# Side-chain replacements in a minibinder against furin

The target was the P/Homo B domain of mouse furin.

Target sequence: VAPQRKCIVEILVEPKDIGKRLEVRKAVTACLGEPNHITRLEHVQARLTLSYNRRGDLAIHLISPMGTRSTLLAARPHDYSADGFNDWAFMTTHSWDEDPAGEWVLEIENTSEANNYGTLTKFTLVLYGTAPE

Starting minibinder: GKRYLFQKLPPDGDIEMWQINIIKEDGSEAVASVIEMDGKYYFIKLKDPKDPNNYIQVEIKSYDELLKLLEGV

A model of the two together, with the target as the first chain:
Amino acid sequence: VAPQRKCIVEILVEPKDIGKRLEVRKAVTACLGEPNHITRLEHVQARLTLSYNRRGDLAIHLISPMGTRSTLLAARPHDYSADGFNDWAFMTTHSWDEDPAGEWVLEIENTSEANNYGTLTKFTLVLYGTAPE
Amino acid sequence: GKRYLFQKLPPDGDIEMWQINIIKEDGSEAVASVIEMDGKYYFIKLKDPKDPNNYIQVEIKSYDELLKLLEGV
């Protein structure tokens, strides 16, 4: 059994205002040239730190380099929290066996008509997978 | 068989929250939520994603009840 590797990529260089919709795009190498280089994904975490005045209005999606779109968070009318997320791990296995190198896209959207506000301050992409022997 | 992912979310005060995603070949989508309040668990699903007041909320008392509700989504 090939040992699982873990590749951690810090995506943001500066905070990003969320507003009505925020799209963050980043091309990553998946630790190319390092011992933890990954070419075959097993699963992915998007660890997010963000503030938002009405957390239930947020929808969040992650798009892999191969175009696989995962819903990390859907709108929830019963979630009134203004506490946001603090290095919170959202996980998906949808990109199993994909090559993680390339452009990842995070989409954060206000699904309501309210004038909500918040800021994405940290986005860490944590890749778990293997490399060919 | 259908595959689900249970994603824990940060609480809202004393209310614990989970999102349930169905795993599909071309991605995942959220299909329901579970909340826990005062030791009781509730299944929550929007009937119309464009209408936040149009949802079902059903107390669940067992994992089997949750599975039956999920089969209906």

The structures and binding changes described for each variant were computed predictions, not measurements.

## 1. L5V, Q7I and S28V

The first variant combined the binder replacements L5V, Q7I and S28V, and ranked far lower than the starting design. Binder Q7 had hydrogen-bonded to the backbone of target A89 and M91, and S28 to target T71 and H94, while L5 only grazed the surface. The new side chains cannot form hydrogen bonds, which may have mattered, but the variant could not be placed reliably on the target. The starting design was kept.

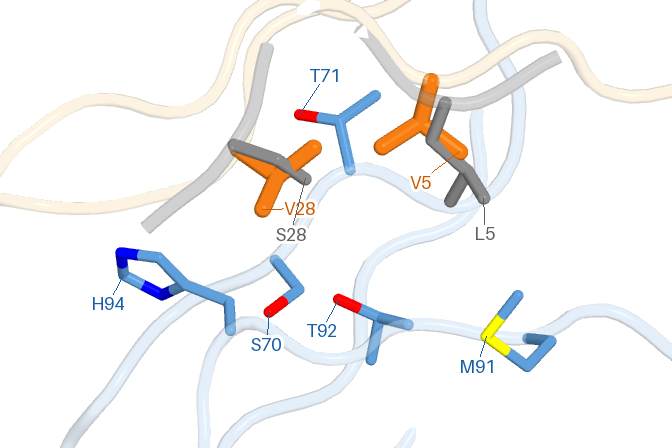
Binder S28V and L5V near target S70, T71, M91, T92 and H94, with old side chains gray, new ones orange and target residues blue. Each close-up shows one of several predicted models, with close polar atoms joined by dashes; the text goes by what most predictions agree on, which may be fewer bonds.

## 2. M17Y

With M17Y alone, predicted affinity increased greatly. On the binder's second strand, methionine had simply rested against target D79. Tyrosine lay against both H78 and D79 and hydrogen-bonded to their backbone. A broad ring tipped with a hydroxyl probably suited this polar target loop by providing packing and hydrogen bonding together. This became the best design so far.

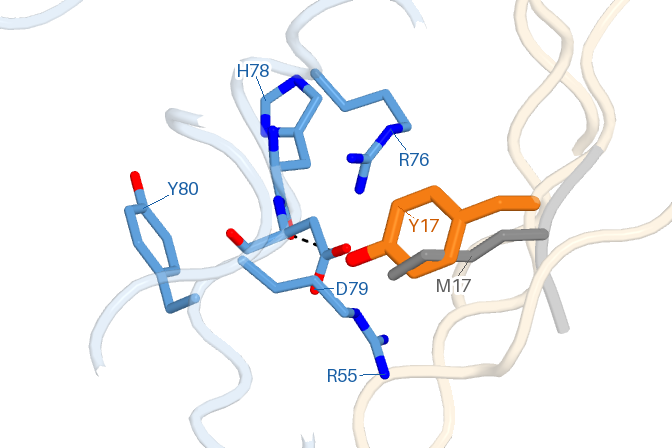
Binder M17Y beside target R76, H78, D79 and Y80.

## 3. Q7Y

The replacement Q7Y made predicted affinity far lower than that of the best design so far. Glutamine, on the first strand, had touched target M91 and hydrogen-bonded to its backbone, whereas tyrosine bonded to the backbone of target L72. The slender amide apparently fitted this strand edge in a way that a bulky ring could not, and Q7 was retained.

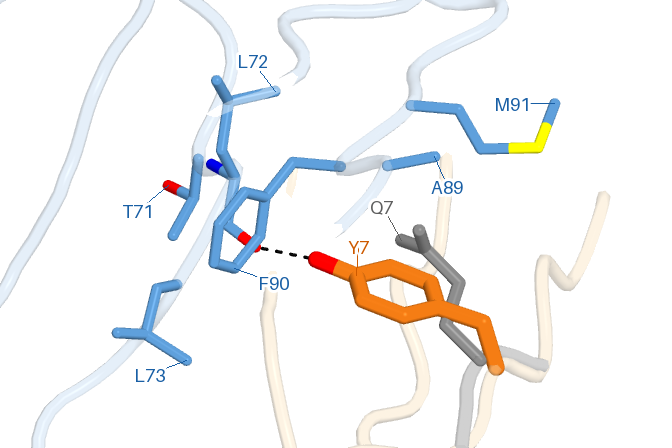
Binder Q7Y among target L72, L73, F90 and M91.

## 4. D12L, N21Q and P52Y

A variant carrying D12L, N21Q and P52Y ranked lower and was set aside. Leucine at binder loop position 12 contacted target R76 and D79 but gave up a hydrogen bond to the Y80 backbone. Binder residue 21 switched its hydrogen bond from target T71 to T92, and residue 52 moved from target T111 to P77. Binder P10 and P11 also lost their backbone bonds to target R55, so a loosened loop may have contributed.

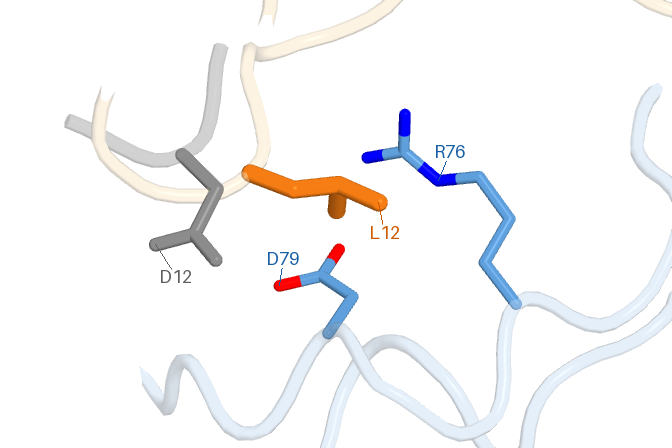
Binder D12L near target R76 and D79, with the old binder superimposed on the new pose.

## 5. Q57E

Predicted affinity was essentially unchanged by Q57E, which was not adopted. Glutamine and glutamate have similar reach, and each hydrogen-bonded from the binder's fifth strand to target H78. The added charge brought no evident benefit.

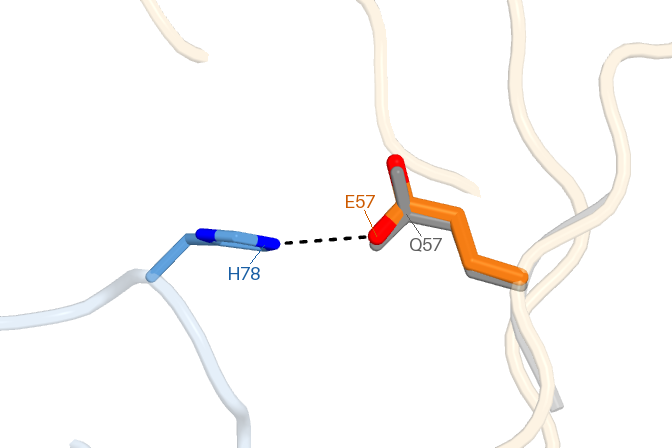
Binder Q57E next to target H78.

## 6. P11K, L46I and I56K

Together, P11K, L46I and I56K left the ranking about the same, and none was carried forward. Binder loop residue 11 bonded to target R55 through its backbone, which lysine could also do. Residue 46 only brushed target A75 in either form, and residue 56 had no lasting contact with the target.

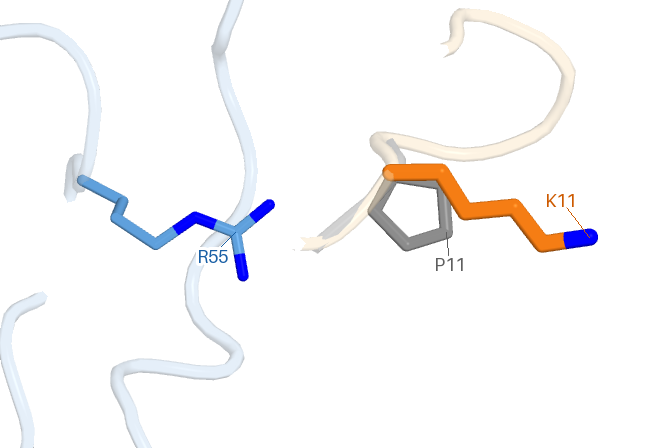
Binder P11K next to target R55.

## 7. Q7W and D12W

When Q7W and D12W were introduced, predicted affinity decreased sharply, and both were discarded. Binder W7 lay against target L72, F90 and M91, and W12 against target D79, Y80 and S81, but the hydrogen bonds to the M91 and Y80 backbones disappeared. Aromatic bulk seemed a poor substitute for those bonds. Given the result for Q7Y, position 7 could account for much of the loss.

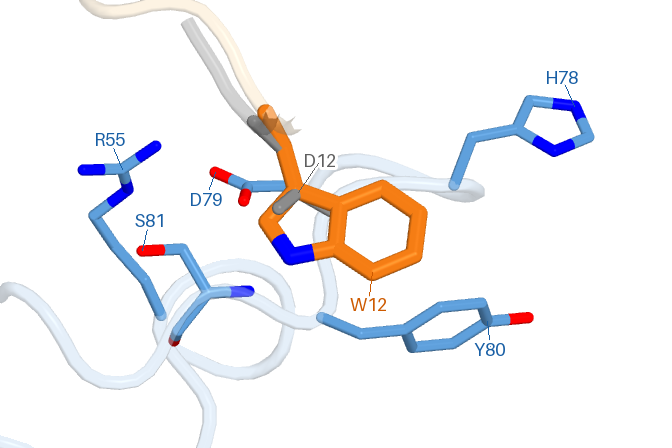
Binder D12W beside target D79, Y80 and S81.

## 8. D12S, P52K and E65D

The combination of D12S, P52K and E65D ranked slightly higher and became the best design so far. Serine removed a negative charge next to target D79 and hydrogen-bonded to that residue instead. In another binder loop, K52 formed a salt bridge with target D57 and stretched along A75, R76 and P77. Either change could have helped, while binder helix residue 65 made no persistent target contact.

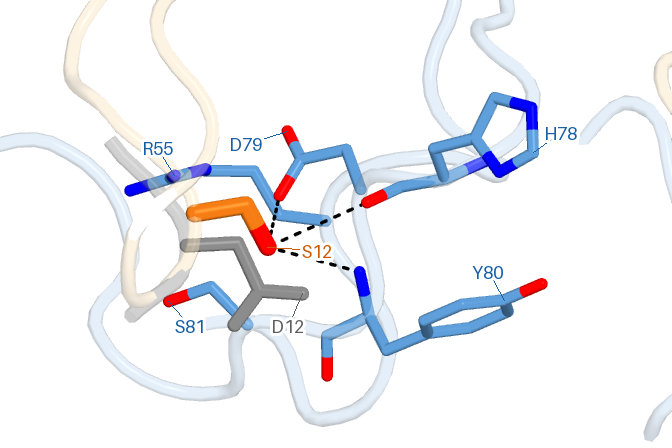
Binder D12S beside target H78, D79 and Y80.

## 9. Q19V and Y55F

Predicted affinity was much lower with Q19V and Y55F, so neither was kept. From the second strand, binder Q19 had hydrogen-bonded to the backbone of target L72 and A74, whereas the short, nonpolar valine scarcely reached the target. Binder F55 preserved the contact with target P77. Losing the amide was therefore the likelier cause, although it was not tested alone.

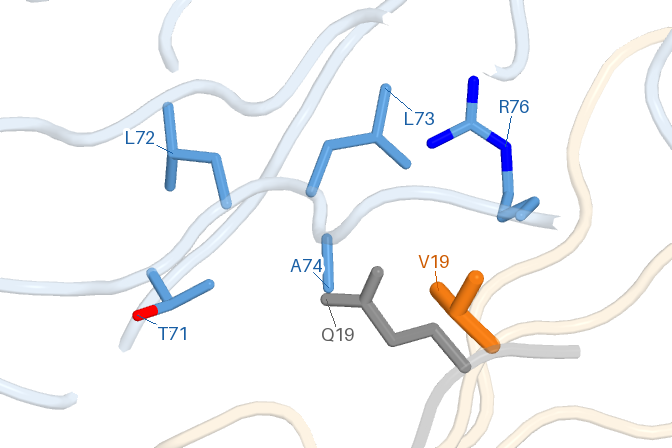
Binder Q19V near target L72, L73, A74 and R76.

## 10. S12D, E36K and I56V

The replacements S12D, E36K and I56V gave a slight increase in predicted affinity, and all were carried forward. The restored aspartate again bonded to the backbone of target Y80 and sat near the like charge of D79. Binder residues 36 and 56 did not consistently touch the target. The contacts did not readily explain the gain, which cautioned against crediting serine for variant 8.

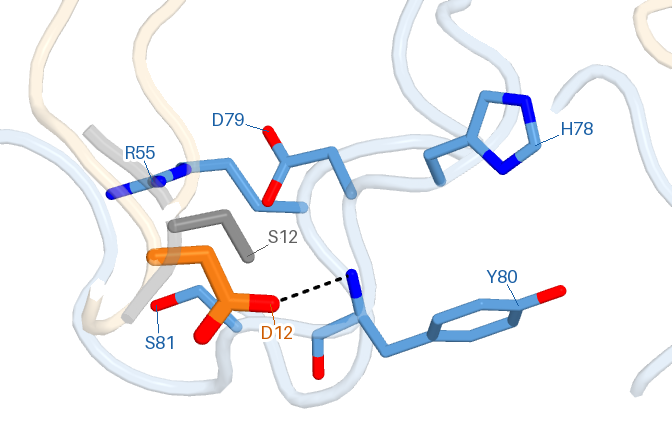
Binder S12D beside target D79, Y80 and S81.

## 11. M37E, K50S and K52P

With M37E, K50S and K52P, the design ranked lower, and the earlier residues were kept. Binder M37 had rested against target H78, while K50 and K52 had formed salt bridges with target E109 and D57, respectively. All of these interactions vanished. The charge pairs were plausibly useful, but their effect could not be separated from the methionine's.

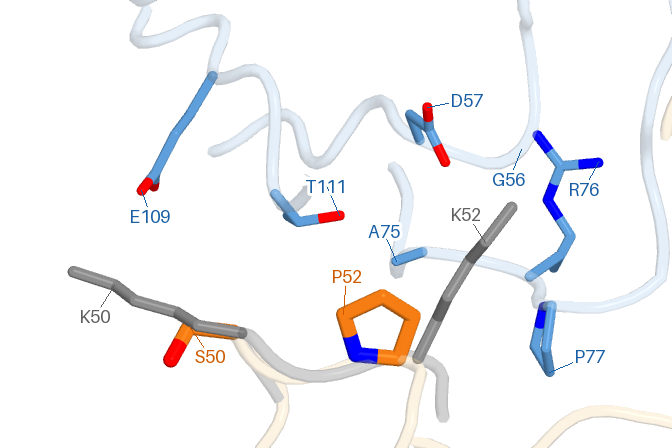
Binder K52P and K50S near target D57, A75, P77, E109 and T111.

## 12. D12S and S33D

Pairing D12S with S33D increased predicted affinity, giving a new best design so far. Binder S12 again exchanged a like-charge neighbor for a hydrogen bond to target D79, and it also bonded to the backbone of Y80 and S81. Binder D33, on the third strand, only skimmed target A75 and R76. Relief of repulsion may have helped, but variant 10 had gained with the reverse replacement, so any advantage of serine seemed small or dependent on context.

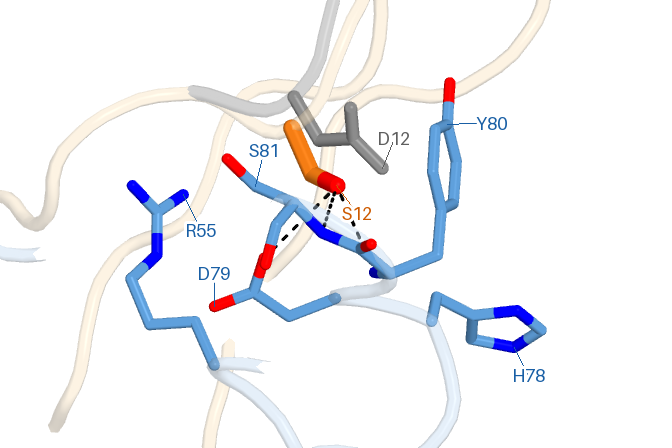
Binder D12S among target H78, D79, Y80 and S81.

## 13. K8L and I15R

Predicted affinity decreased with K8L and I15R, and the pair was dropped. Binder L8 made a backbone hydrogen bond to target W88, and R15 reached from its loop to bond with the backbone of target H78. However, binder Y17 lost its packing against H78, and S12 lost its bonds to target Y80 and S81. The long arginine may have disturbed more useful contacts than it added.

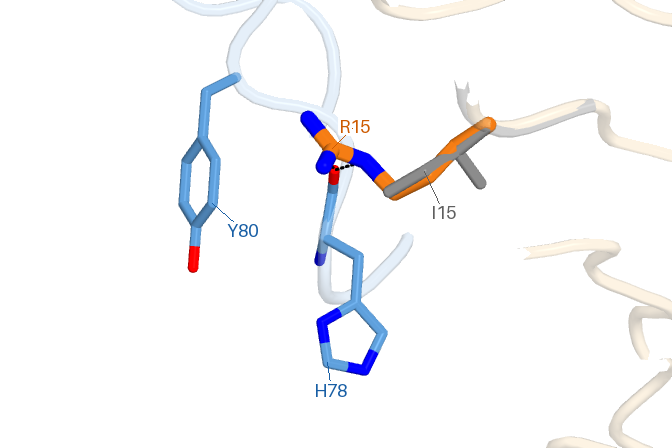
Binder I15R near target H78 and Y80.

## 14. R3Y and P10M

The variant with R3Y and P10M ranked far lower and was not retained. Binder R3 had hydrogen-bonded to target T93, while P10 had nestled against target F85 and W88 and bonded through its backbone to R55. Proline's rigid ring may have shaped the loop as well as fitting the aromatic patch. No dependable arrangement of the complex emerged, however, and either replacement could have been responsible.

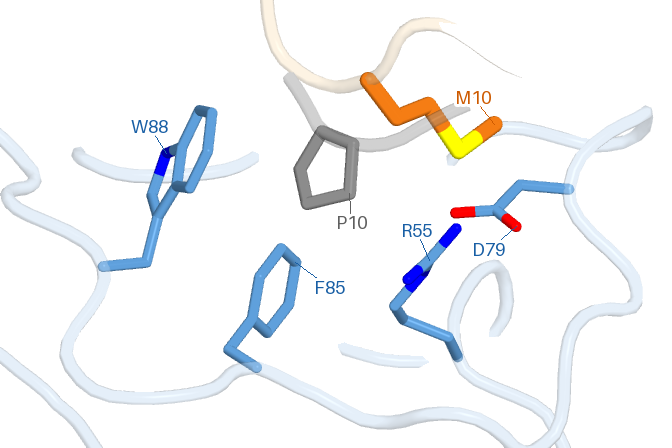
Binder P10M near target R55, F85 and W88.

## 15. K8Y and P11E

Introducing K8Y and P11E made little difference to predicted affinity, so the best design so far stood. Binder Y8 bonded to target W88, and E11 to target R55, both through the binder's backbone. This probably explained why such different side chains were tolerated.

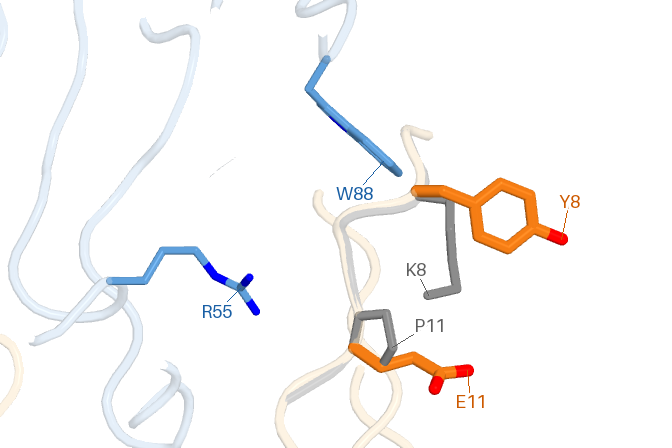
Binder P11E and K8Y beside target R55 and W88.

## 16. Q57T

On its own, Q57T lowered predicted affinity and was rejected. Threonine lost the hydrogen bond to target H78 that both glutamine and glutamate had made. It is polar too, so its shorter reach was the likely problem.

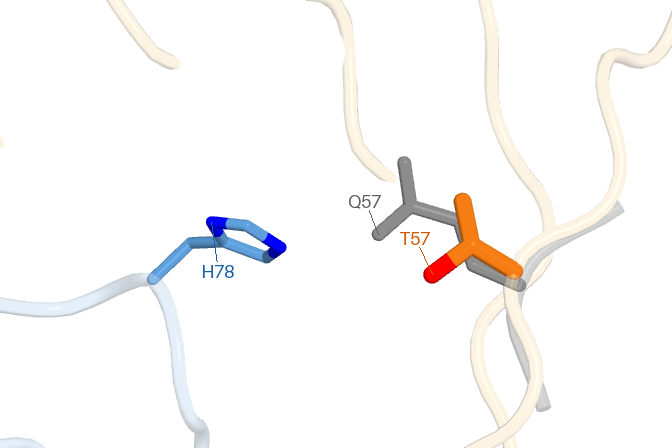
Binder Q57T near target H78.

## The resulting design

Variant 12 was the best overall and ranked far higher than the starting design. It carried D12S, M17Y, S33D, E36K, P52K, I56V and E65D.

Final sequence: GKRYLFQKLPPSGDIEYWQINIIKEDGSEAVADVIKMDGKYYFIKLKDPKDKNNYVQVEIKSYDDLLKLLEGV

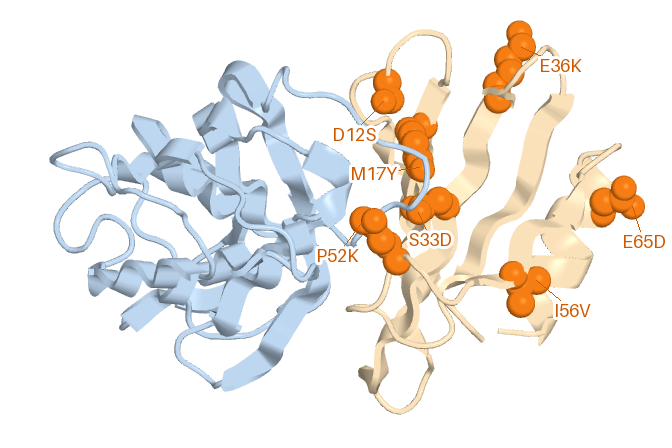
The final complex, with the target pale blue, the binder pale orange and side chains that differ from the start as orange spheres.

## What the target wants from a binder

The predictions favored side chains that hydrogen-bonded to the target's exposed backbone. The clearest cases were binder Y17, against target H78 and D79, and binder Q7, at target M91. Binder position 57 favored a polar side chain long enough to reach target H78, either glutamine or glutamate.

Combined replacements gave less direct support for binder Q19 at the backbone of target L72 and A74, binder P10 against target F85 and W88, and binder M37 against target H78. The same held for lysines at binder positions 50 and 52, opposite target E109 and D57, and for a small polar residue at position 12. Binder position 11 accepted either charge.

The predictions disfavored aromatic rings at binder position 7 and a short side chain at 57. Variants that traded hydrogen bonds for hydrophobic bulk, gave up the salt bridges or brought an arginine against target H78 also ranked lower, even when they made new contacts.